Scientist: The target is a bacterial methylated-DNA--[protein]-cysteine S-methyltransferase: MNSLSARIIEAVRSVPYGSVATYGDIAFLAGHPKAARRVARLLHSSSASLQLPWHRVVGSQGKILLKGAGFDEQKRRLQAEGVIVDTQGRIDLELYRAKSADEGPLI

The starting antibody Fv, with chains H: and L: each numbered sequentially, is: VH: QVQLQESGPGLVEPSGTLSLTCAVSGGFDGSLNAWTWVRQTPGTGLEWIGEIDVERSTDYNPSLKSRVTISVDKSKNQFSLKLSSVIAADTAAYYCARFGLPGNGENYWGQGTLVTVSS VL: DIQMTQSPSSLSASVGDRVSITCRASQNIERFLNWYQQKPGKAPKLLINAASNLQSGVPSRVSGSGSGTDFTLTISSLQSEDFATYYCQQVVDTPLTFGQGTKVEIK

Here is the predicted structure of the unmutated complex.
């Protein structure tokens, strides 16, 4: 596991229960703000084997980007944590986006 | 629904620059799509050249990295490929593509365009 | 880089035959393998994503299996429209890489 992957994993695990972060938020926390696509690749290729809270990571406008069974499962997990997800898979980031103190990690 | 179309010169002189544009109908949607160039020859098969996202982050095949630039022009709904210092081995069919998230199966390809490197 | 090795490079078959094409990755790619069909003068067409997920409009005689390093595309009863070249592709890590292709020809 390279150091970027390790930092991405740690950033994802730091998203609190009942909160969300965007793929860009995770990339920023990992020290590589342009790596949102690498975050998505890691989360959606390895999250089951790493037991990550991948469901707490959403698109930049608060939208679930997975389709089909992945959409359904992410919505189910978020709803189980008390996150409101509309029928189109949208989440109000003003309400649910994990916050950081000052300029530290967003979570 | 995304439709992609390549355009550009079909003939490039050796040591010149191959330059292609991909028109993206419907524009650039989704923050995590990879706007991609792939080429194909009978000898080397399909080869991923590189990708760019809408935040202009690029990733290039190491075999081509020193000669490749991929760029996006959001206002024209286009992304482009430049390959410098071309040689005969760069003769290929070139495809633009949009690759979505690995699990979603949302891979869209242009029709492809043949580029020949010849004097 | 992750190397993808397909076999066979070509095969001859008749309508109604069962055919199988294998793809081996040089390292673990979990289930993150696509299968494409390509006919002369056309772009590759995605048949299967994530090793086994059949794309919309692809007939059920086409199936994919495997995980880790060994993957198989199977056509259970070959039809005339199935004579084409087939490619596997890994989508875990860049550079994204393809198998060398398998040409399925009429016997």
């Amino acid at each position: 596991m390279n150091s970027l992957s390790a930092r991405i994993i740690e950033a994802v695990r730091s998203v609190p229960y009942g909160s969300v972060a965007t793929y860009g938020d995770i990339a920023f926390l990992a020290g590589h703000p342009k790596a949102a696509r690498r975050v998505a690749r890691l989360l959606h290729s390895s999250s089951a084997s790493l037991q990550l809270p991948w469901h707490r990571v959403v698109g930049s406008q608060g939208k679930i980007l997975l389709k089909g069974a992945g959409f359904d499962e992410q919505k189910r997990r978020l709803q189980a944590e008390g996150v409101i997800v509309d029928t189109q898979g949208r989440i109000d980031l003003e309400l649910y986006r994990a916050k950081s103190a000052d300029e530290g990690p967003l979570i | 629904q995304v439709q992609l179309q390549e355009s550009g010169p079909g003939l490039v002189e050796p040591s010149g620059t191959l330059s292609l544009t991909c028109a993206v109908s419907g524009g650039f949607d989704g923050s995590l799509n990879a706007w991609t160039w792939v080429r194909q020859t009978p000898g080397t098969g399909l080869e991923w050249i590189g990708e760019i996202d809408v935040e202009r982050s690029t990733d290039y095949n190491p075999s081509l990295k020193s000669r490749v630039t991929i760029s996006v022009d959001k206002s024209k709904n286009q992304f482009s490929l430049k390959l410098s210092s071309v040689i005969a081995a760069d003769t290929a069919a070139y495809y633009c593509a949009r690759f979505g998230l690995p699990g979603n199966g949302e891979n869209y390809w242009g029709q492809g365009t043949l580029v020949t490197v010849s004097s | 880089d992750i190397q993808m090795t397909q076999s066979p490079s070509s095969l001859s078959a008749s309508v109604g035959d069962r055919v199988s094409i294998t793809c081996r990755a040089s390292q673990n790619i979990e289930r993150f393998l696509n299968w494409y069909q390509q006919k002369p003068g056309k772009a590759p067409k995605l048949l299967i994503n994530a090793a086994s997920n059949l794309q919309s409009g692809v007939p059920s005689r086409v199936s994919g299996s495997g995980s880790g390093t060994d993957f198989t595309l199977t056509i259970s009863s070959l039809q005339s429209e199935d004579f084409a070249t087939y490619y596997c592709q890994q989508v875990v890590d860049t550079p994204l890489t393809f198998g060398q292709g398998t040409k399925v020809e009429i016997k």

Colleague: All structures and outcomes here are computed predictions, not measurements.

Scientist: Quick sanity check on H:A34D with H:E106G: gain, loss, or wash?

Colleague: A large predicted loss. H:Ala34 rests against target Arg37, and H:Glu106 forms a salt bridge with target Lys67. The candidate has no reliable pose. Aspartate may fit poorly in alanine's space, and glycine cannot pair with lysine, but neither replacement can be blamed individually.

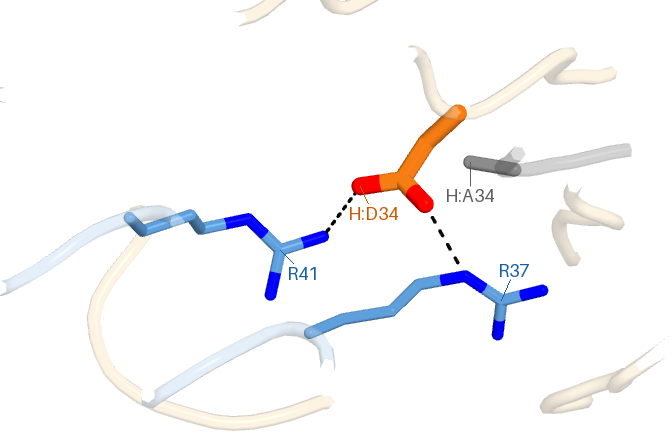
H:A34D beside target Arg37 and Arg41, with the old side chain gray, the new one orange and target residues blue. These views use one predicted model apiece and draw its polar contacts as dashes; the description keeps to bonds found in a majority of the models.

Scientist: What happens to binding with H:L32P?

Colleague: It likely drops sharply. H:Leu32 nestles against target Tyr23, Ala36 and Leu65, while its backbone hydrogen-bonds to Arg37. With proline, the binder's placement becomes uncertain. The ring has less reach and may also distort the loop.

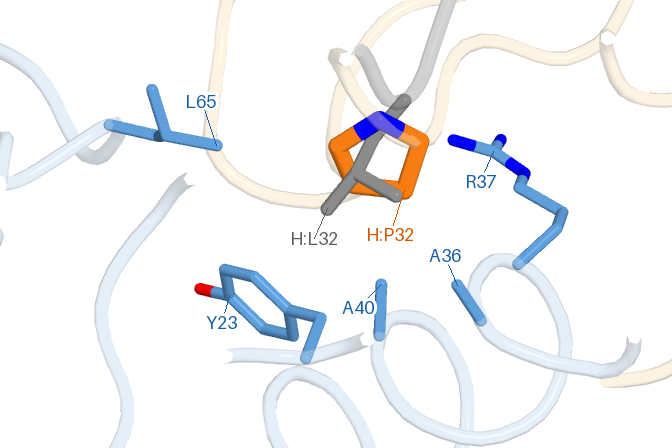
H:L32P among target Tyr23, Ala36, Arg37 and Leu65.

Scientist: Is binding gained or reduced with H:L32S?

Colleague: Greatly reduced, in the prediction, again without a dependable pose. Serine lacks proline's backbone constraint, so the shared problem is probably losing leucine's hydrophobic bulk against target Tyr23, Ala36 and Leu65.

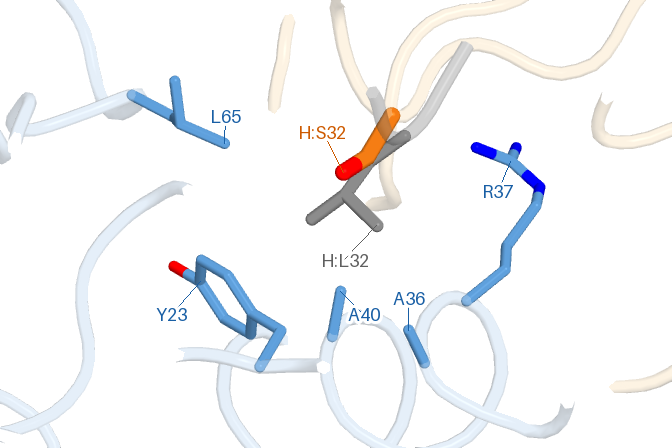
H:L32S overlaid on the template's pose, near target Tyr23, Ala36 and Leu65.

Scientist: Should I worry about what H:N104G does to binding?

Colleague: Yes, it is predicted to worsen greatly. H:Asn104, in CDR-H3, hydrogen-bonds to the backbone of target Leu65 and Lys67 and lies against Leu66 and Lys67. Glycine has no side chain to do that, which may explain why no convincing pose emerges.

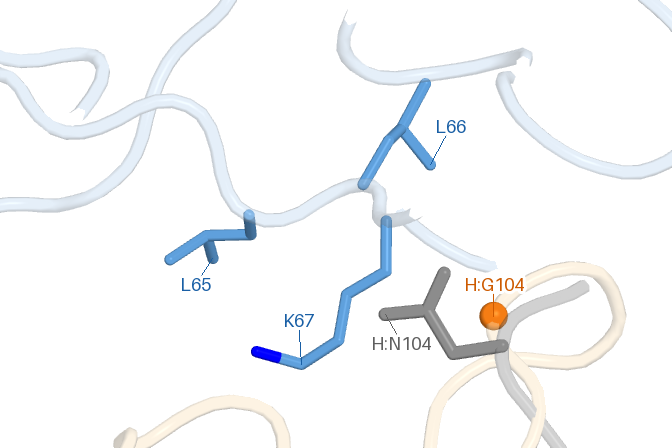
H:N104G overlaid on the template's pose, beside target Leu65, Leu66 and Lys67.

Scientist: Is the binder worse after H:E51Q than the template, our best design so far?

Colleague: Yes, it is expected to bind far worse. H:Glu51, in CDR-H2, forms salt bridges with target Arg37 and Arg41. Glutamine is similar in size but neutral, and leaves the pose unresolved, suggesting that the charge matters.

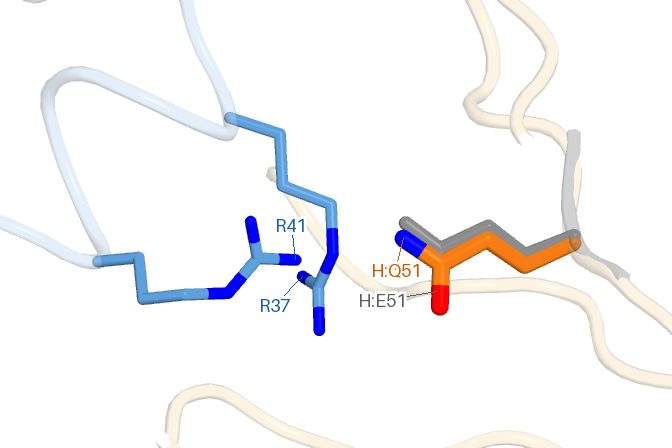
H:E51Q overlaid on the template's pose, beside target Arg37 and Arg41.

Scientist: Is the H:S31D candidate worth pursuing for binding?

Colleague: Yes, it is predicted to bind better, and becomes the template. H:Ser31, in CDR-H1, makes no consistent contact. Aspartate forms a salt bridge with target Lys63 and leans on Leu65, apparently putting an idle position to use on a basic surface.

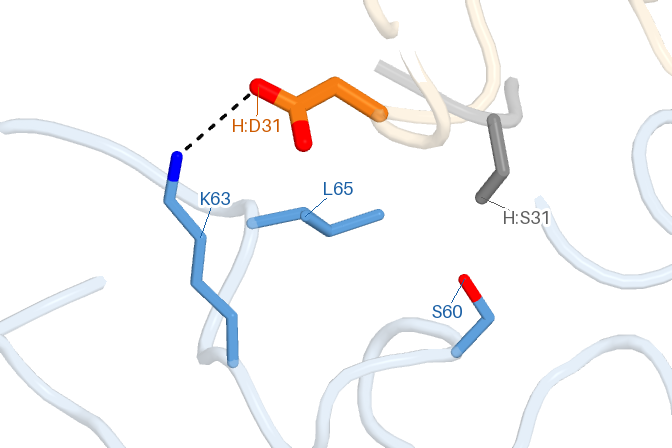
H:S31D with target Ser60, Lys63 and Leu65.

Scientist: Quick check on H:L101P: gain, loss, or wash?

Colleague: A predicted wash, so the template stays. Proline keeps leucine's contact with target Leu65. Elsewhere, H:Asp31 trades target Lys63 for hydrogen bonds to Ser60, H:Pro102 trades target His44 for Arg37, and H:Asn104 leaves target Leu66. These changes seem to balance.

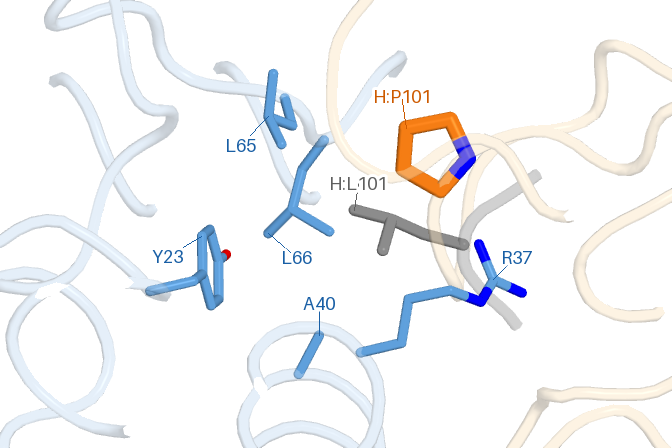
H:L101P near target Tyr23, Leu65 and Leu66.

Scientist: What happens to binding in the H:L101Y candidate?

Colleague: It likely stays put, and leucine remains. Tyrosine keeps target Leu65, hydrogen-bonds to Tyr23 and His44, and reaches Ala40 and Leu66, while H:Asp31 again switches from target Lys63 to Ser60. The contacts don't explain why this richer network brings no gain.

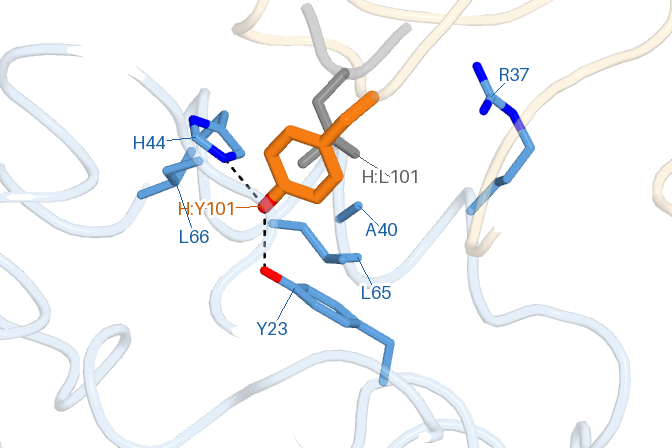
H:L101Y among target Tyr23, Ala40, His44, Leu65 and Leu66.

Scientist: Is binding gained or reduced with H:E51Q, now that the template carries H:Asp31?

Colleague: Reduced, as modelled. A pose survives this time, but the salt bridges to target Arg37 and Arg41 vanish, and glutamine only grazes Arg37. A new backbone hydrogen bond from L:Val92 to target Arg41 apparently cannot compensate for the missing charge.

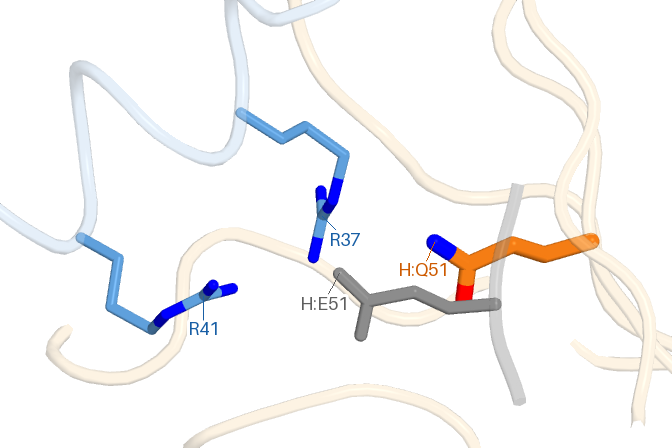
H:E51Q with target Arg37 and Arg41.

Scientist: Should I worry about binding with L:V91R?

Colleague: No, predicted binding is about unchanged, and the template stands. L:Val91, in CDR-L3, brushes target Arg41 and His44; arginine brushes only Arg41, so it probably contributes little. Around target Arg37, H:Asp53 gains a salt bridge while H:Leu32 loses its backbone hydrogen bond.

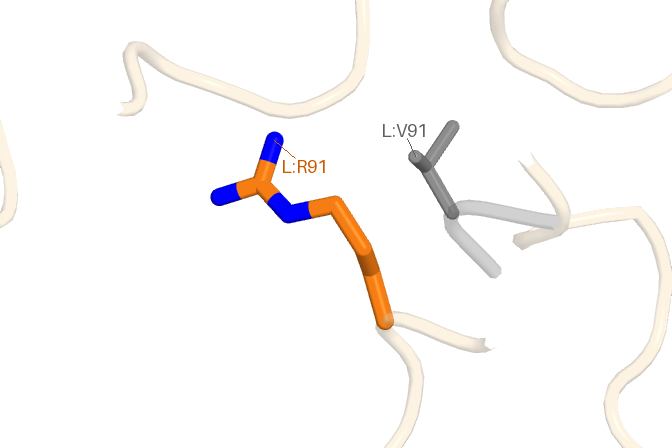
L:V91R, with no target residue close enough to draw.

Scientist: Is the binder worse than the template after H:N104R?

Colleague: Yes, its computed binding is far worse, with no trustworthy pose. Arginine is probably too long to reproduce asparagine's bonds to the target backbone, and brings positive charge near target Lys67. Together with glycine, it suggests a need for a short polar side chain.

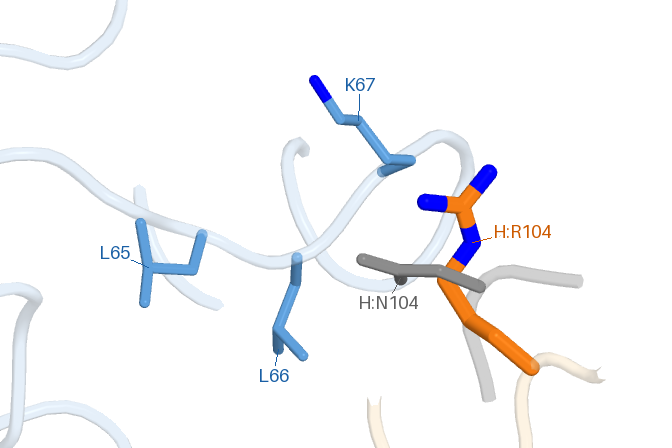
H:N104R beside target Leu65, Leu66 and Lys67.

Scientist: Is L:F32L worth pursuing?

Colleague: Yes, predicted binding improves, and it joins H:S31D in the template. In CDR-L1, leucine meets target His44 and Ser45 just as phenylalanine does. L:Glu30 now reaches target Ser45, so the smaller side chain may allow a closer fit. H:Asp53 also pairs with target Arg37, though that happens with L:V91R without benefit.

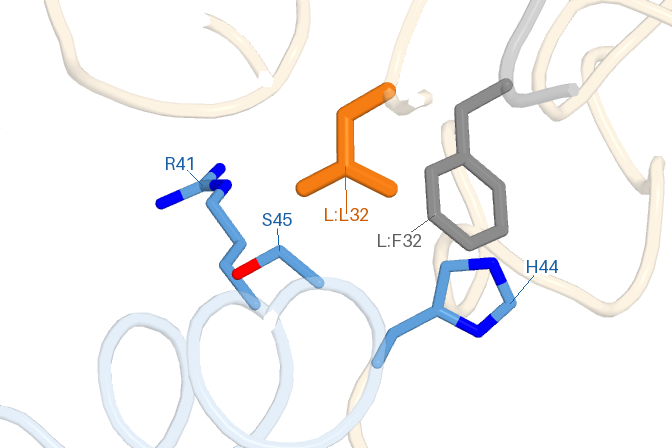
L:F32L with target Arg41, His44 and Ser45.

Scientist: Sanity check on H:S57A plus H:L101R: gain, loss, or wash?

Colleague: A predicted loss. Alanine still touches target Lys34 but lacks serine's hydrogen bond to its backbone. H:Arg101 keeps target Leu65, adds Leu66 and hydrogen-bonds to Tyr23, yet places a charge beside hydrophobic residues. The H:Asp53 salt bridge also goes. Either replacement, or both, could be responsible.

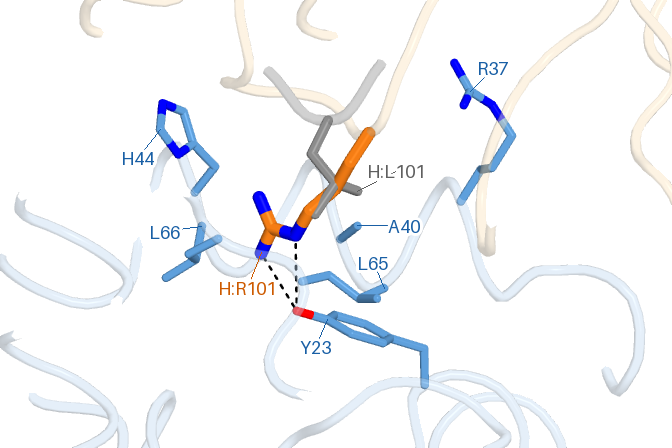
H:L101R near target Tyr23, Leu65 and Leu66.

Scientist: What happens to binding with H:P102H?

Colleague: It likely goes down. H:Pro102 sits against target Arg41 and His44. Histidine hydrogen-bonds to target Tyr23 and, through its backbone, to His44, and touches Ala40 and Leu66. But the binder shifts, and H:Asn104 loses its contact with target Leu66 and its bond to the Lys67 backbone, which may outweigh the additions.

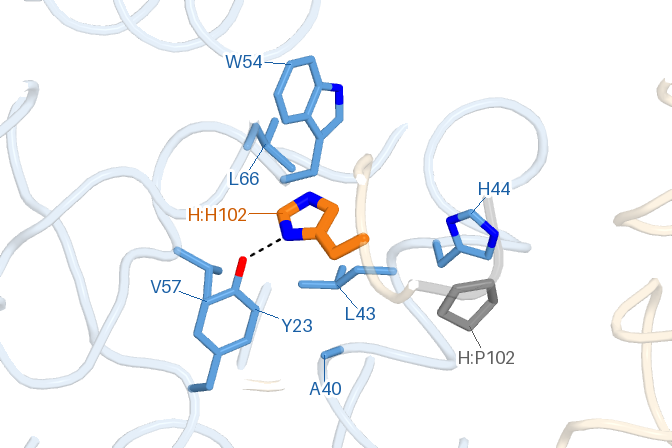
H:P102H near target Tyr23, Ala40, His44 and Leu66, with the old binder overlaid on the new pose.

Scientist: Is binding gained or reduced with H:A34P?

Colleague: Neither; it is predicted to be about the same, so alanine stays. In this template H:Ala34 only skims target Arg37, and proline only skims Arg37 and Arg41. Such light contact may leave room for either compact residue.

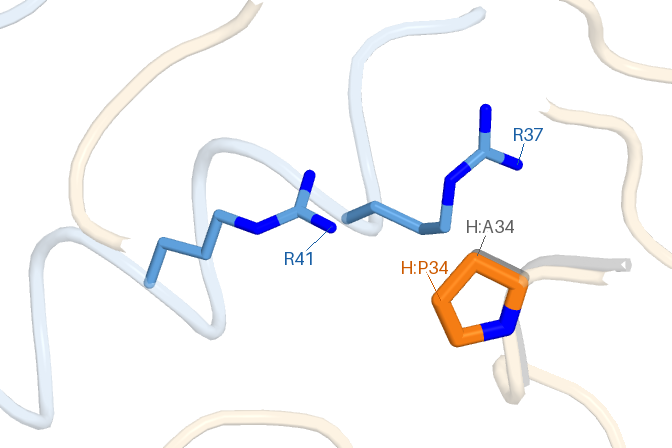
H:A34P beside target Arg37 and Arg41.

Scientist: Should I worry about what L:N28F with L:V92D does to binding?

Colleague: No, predicted binding improves greatly, and both enter the template. L:Asn28 has no lasting contact, and phenylalanine only grazes target Asn2. L:Val92 scarcely reaches target Arg41, whereas aspartate forms a salt bridge and a backbone hydrogen bond with target Arg38 and hydrogen-bonds to Asn2. The binder repositions: H:Leu101 gains target Leu66 and H:Pro102 gains target Ala40, while H:Glu51 loses its bridge to target Arg41. The contacts point toward the aspartate, but no candidate separates the replacements.

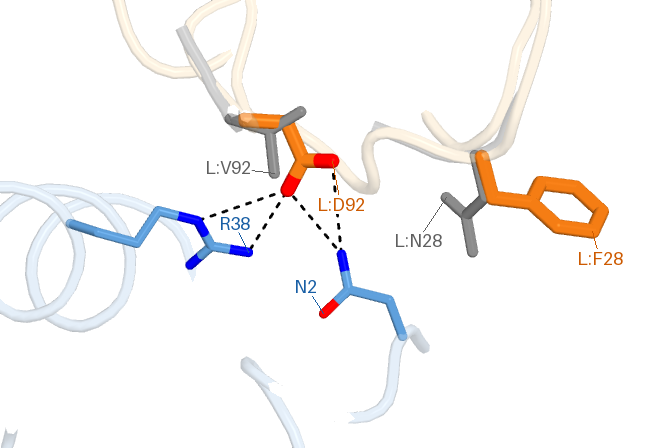
L:V92D and L:N28F with target Asn2 and Arg38, the old binder overlaid on the new pose.

Scientist: Which design comes out best overall?

Colleague: The one carrying H:S31D, L:N28F, L:F32L and L:V92D. Its interface is confidently modelled, and it is predicted to bind far better than the start: VH: QVQLQESGPGLVEPSGTLSLTCAVSGGFDGDLNAWTWVRQTPGTGLEWIGEIDVERSTDYNPSLKSRVTISVDKSKNQFSLKLSSVIAADTAAYYCARFGLPGNGENYWGQGTLVTVSS VL: DIQMTQSPSSLSASVGDRVSITCRASQFIERLLNWYQQKPGKAPKLLINAASNLQSGVPSRVSGSGSGTDFTLTISSLQSEDFATYYCQQVDDTPLTFGQGTKVEIK

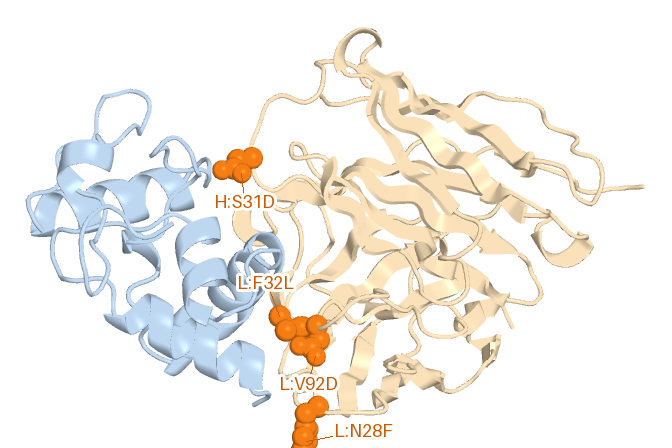
The whole final complex, with the target pale blue, the binder pale orange and side chains differing from the start as orange spheres.

Scientist: So what does this target want from a binder?

Colleague: The predictions favor acidic side chains facing its basic ones: H:Glu51 and H:Asp53 at target Arg37, L:Asp92 at target Arg38, and H:Glu106 at target Lys67. Of these, only H:Glu51 is tested alone. Aspartate also suits H:31, where it ends up hydrogen-bonded to target Ser60.

They also favor hydrophobic H:Leu32 against target Tyr23, Ala36 and Leu65, the short amide of H:Asn104 against the target backbone, and compact H:Pro102 against the target helix around Arg41. Leucine is preferred to phenylalanine at L:32, while H:101 accepts leucine, proline or tyrosine about equally.

They argue against neutralizing H:Glu51, shrinking H:Leu32, or putting glycine or arginine at H:104. Extra contacts alone are a poor guide, especially when they come at the expense of H:Asn104's hold on the target backbone.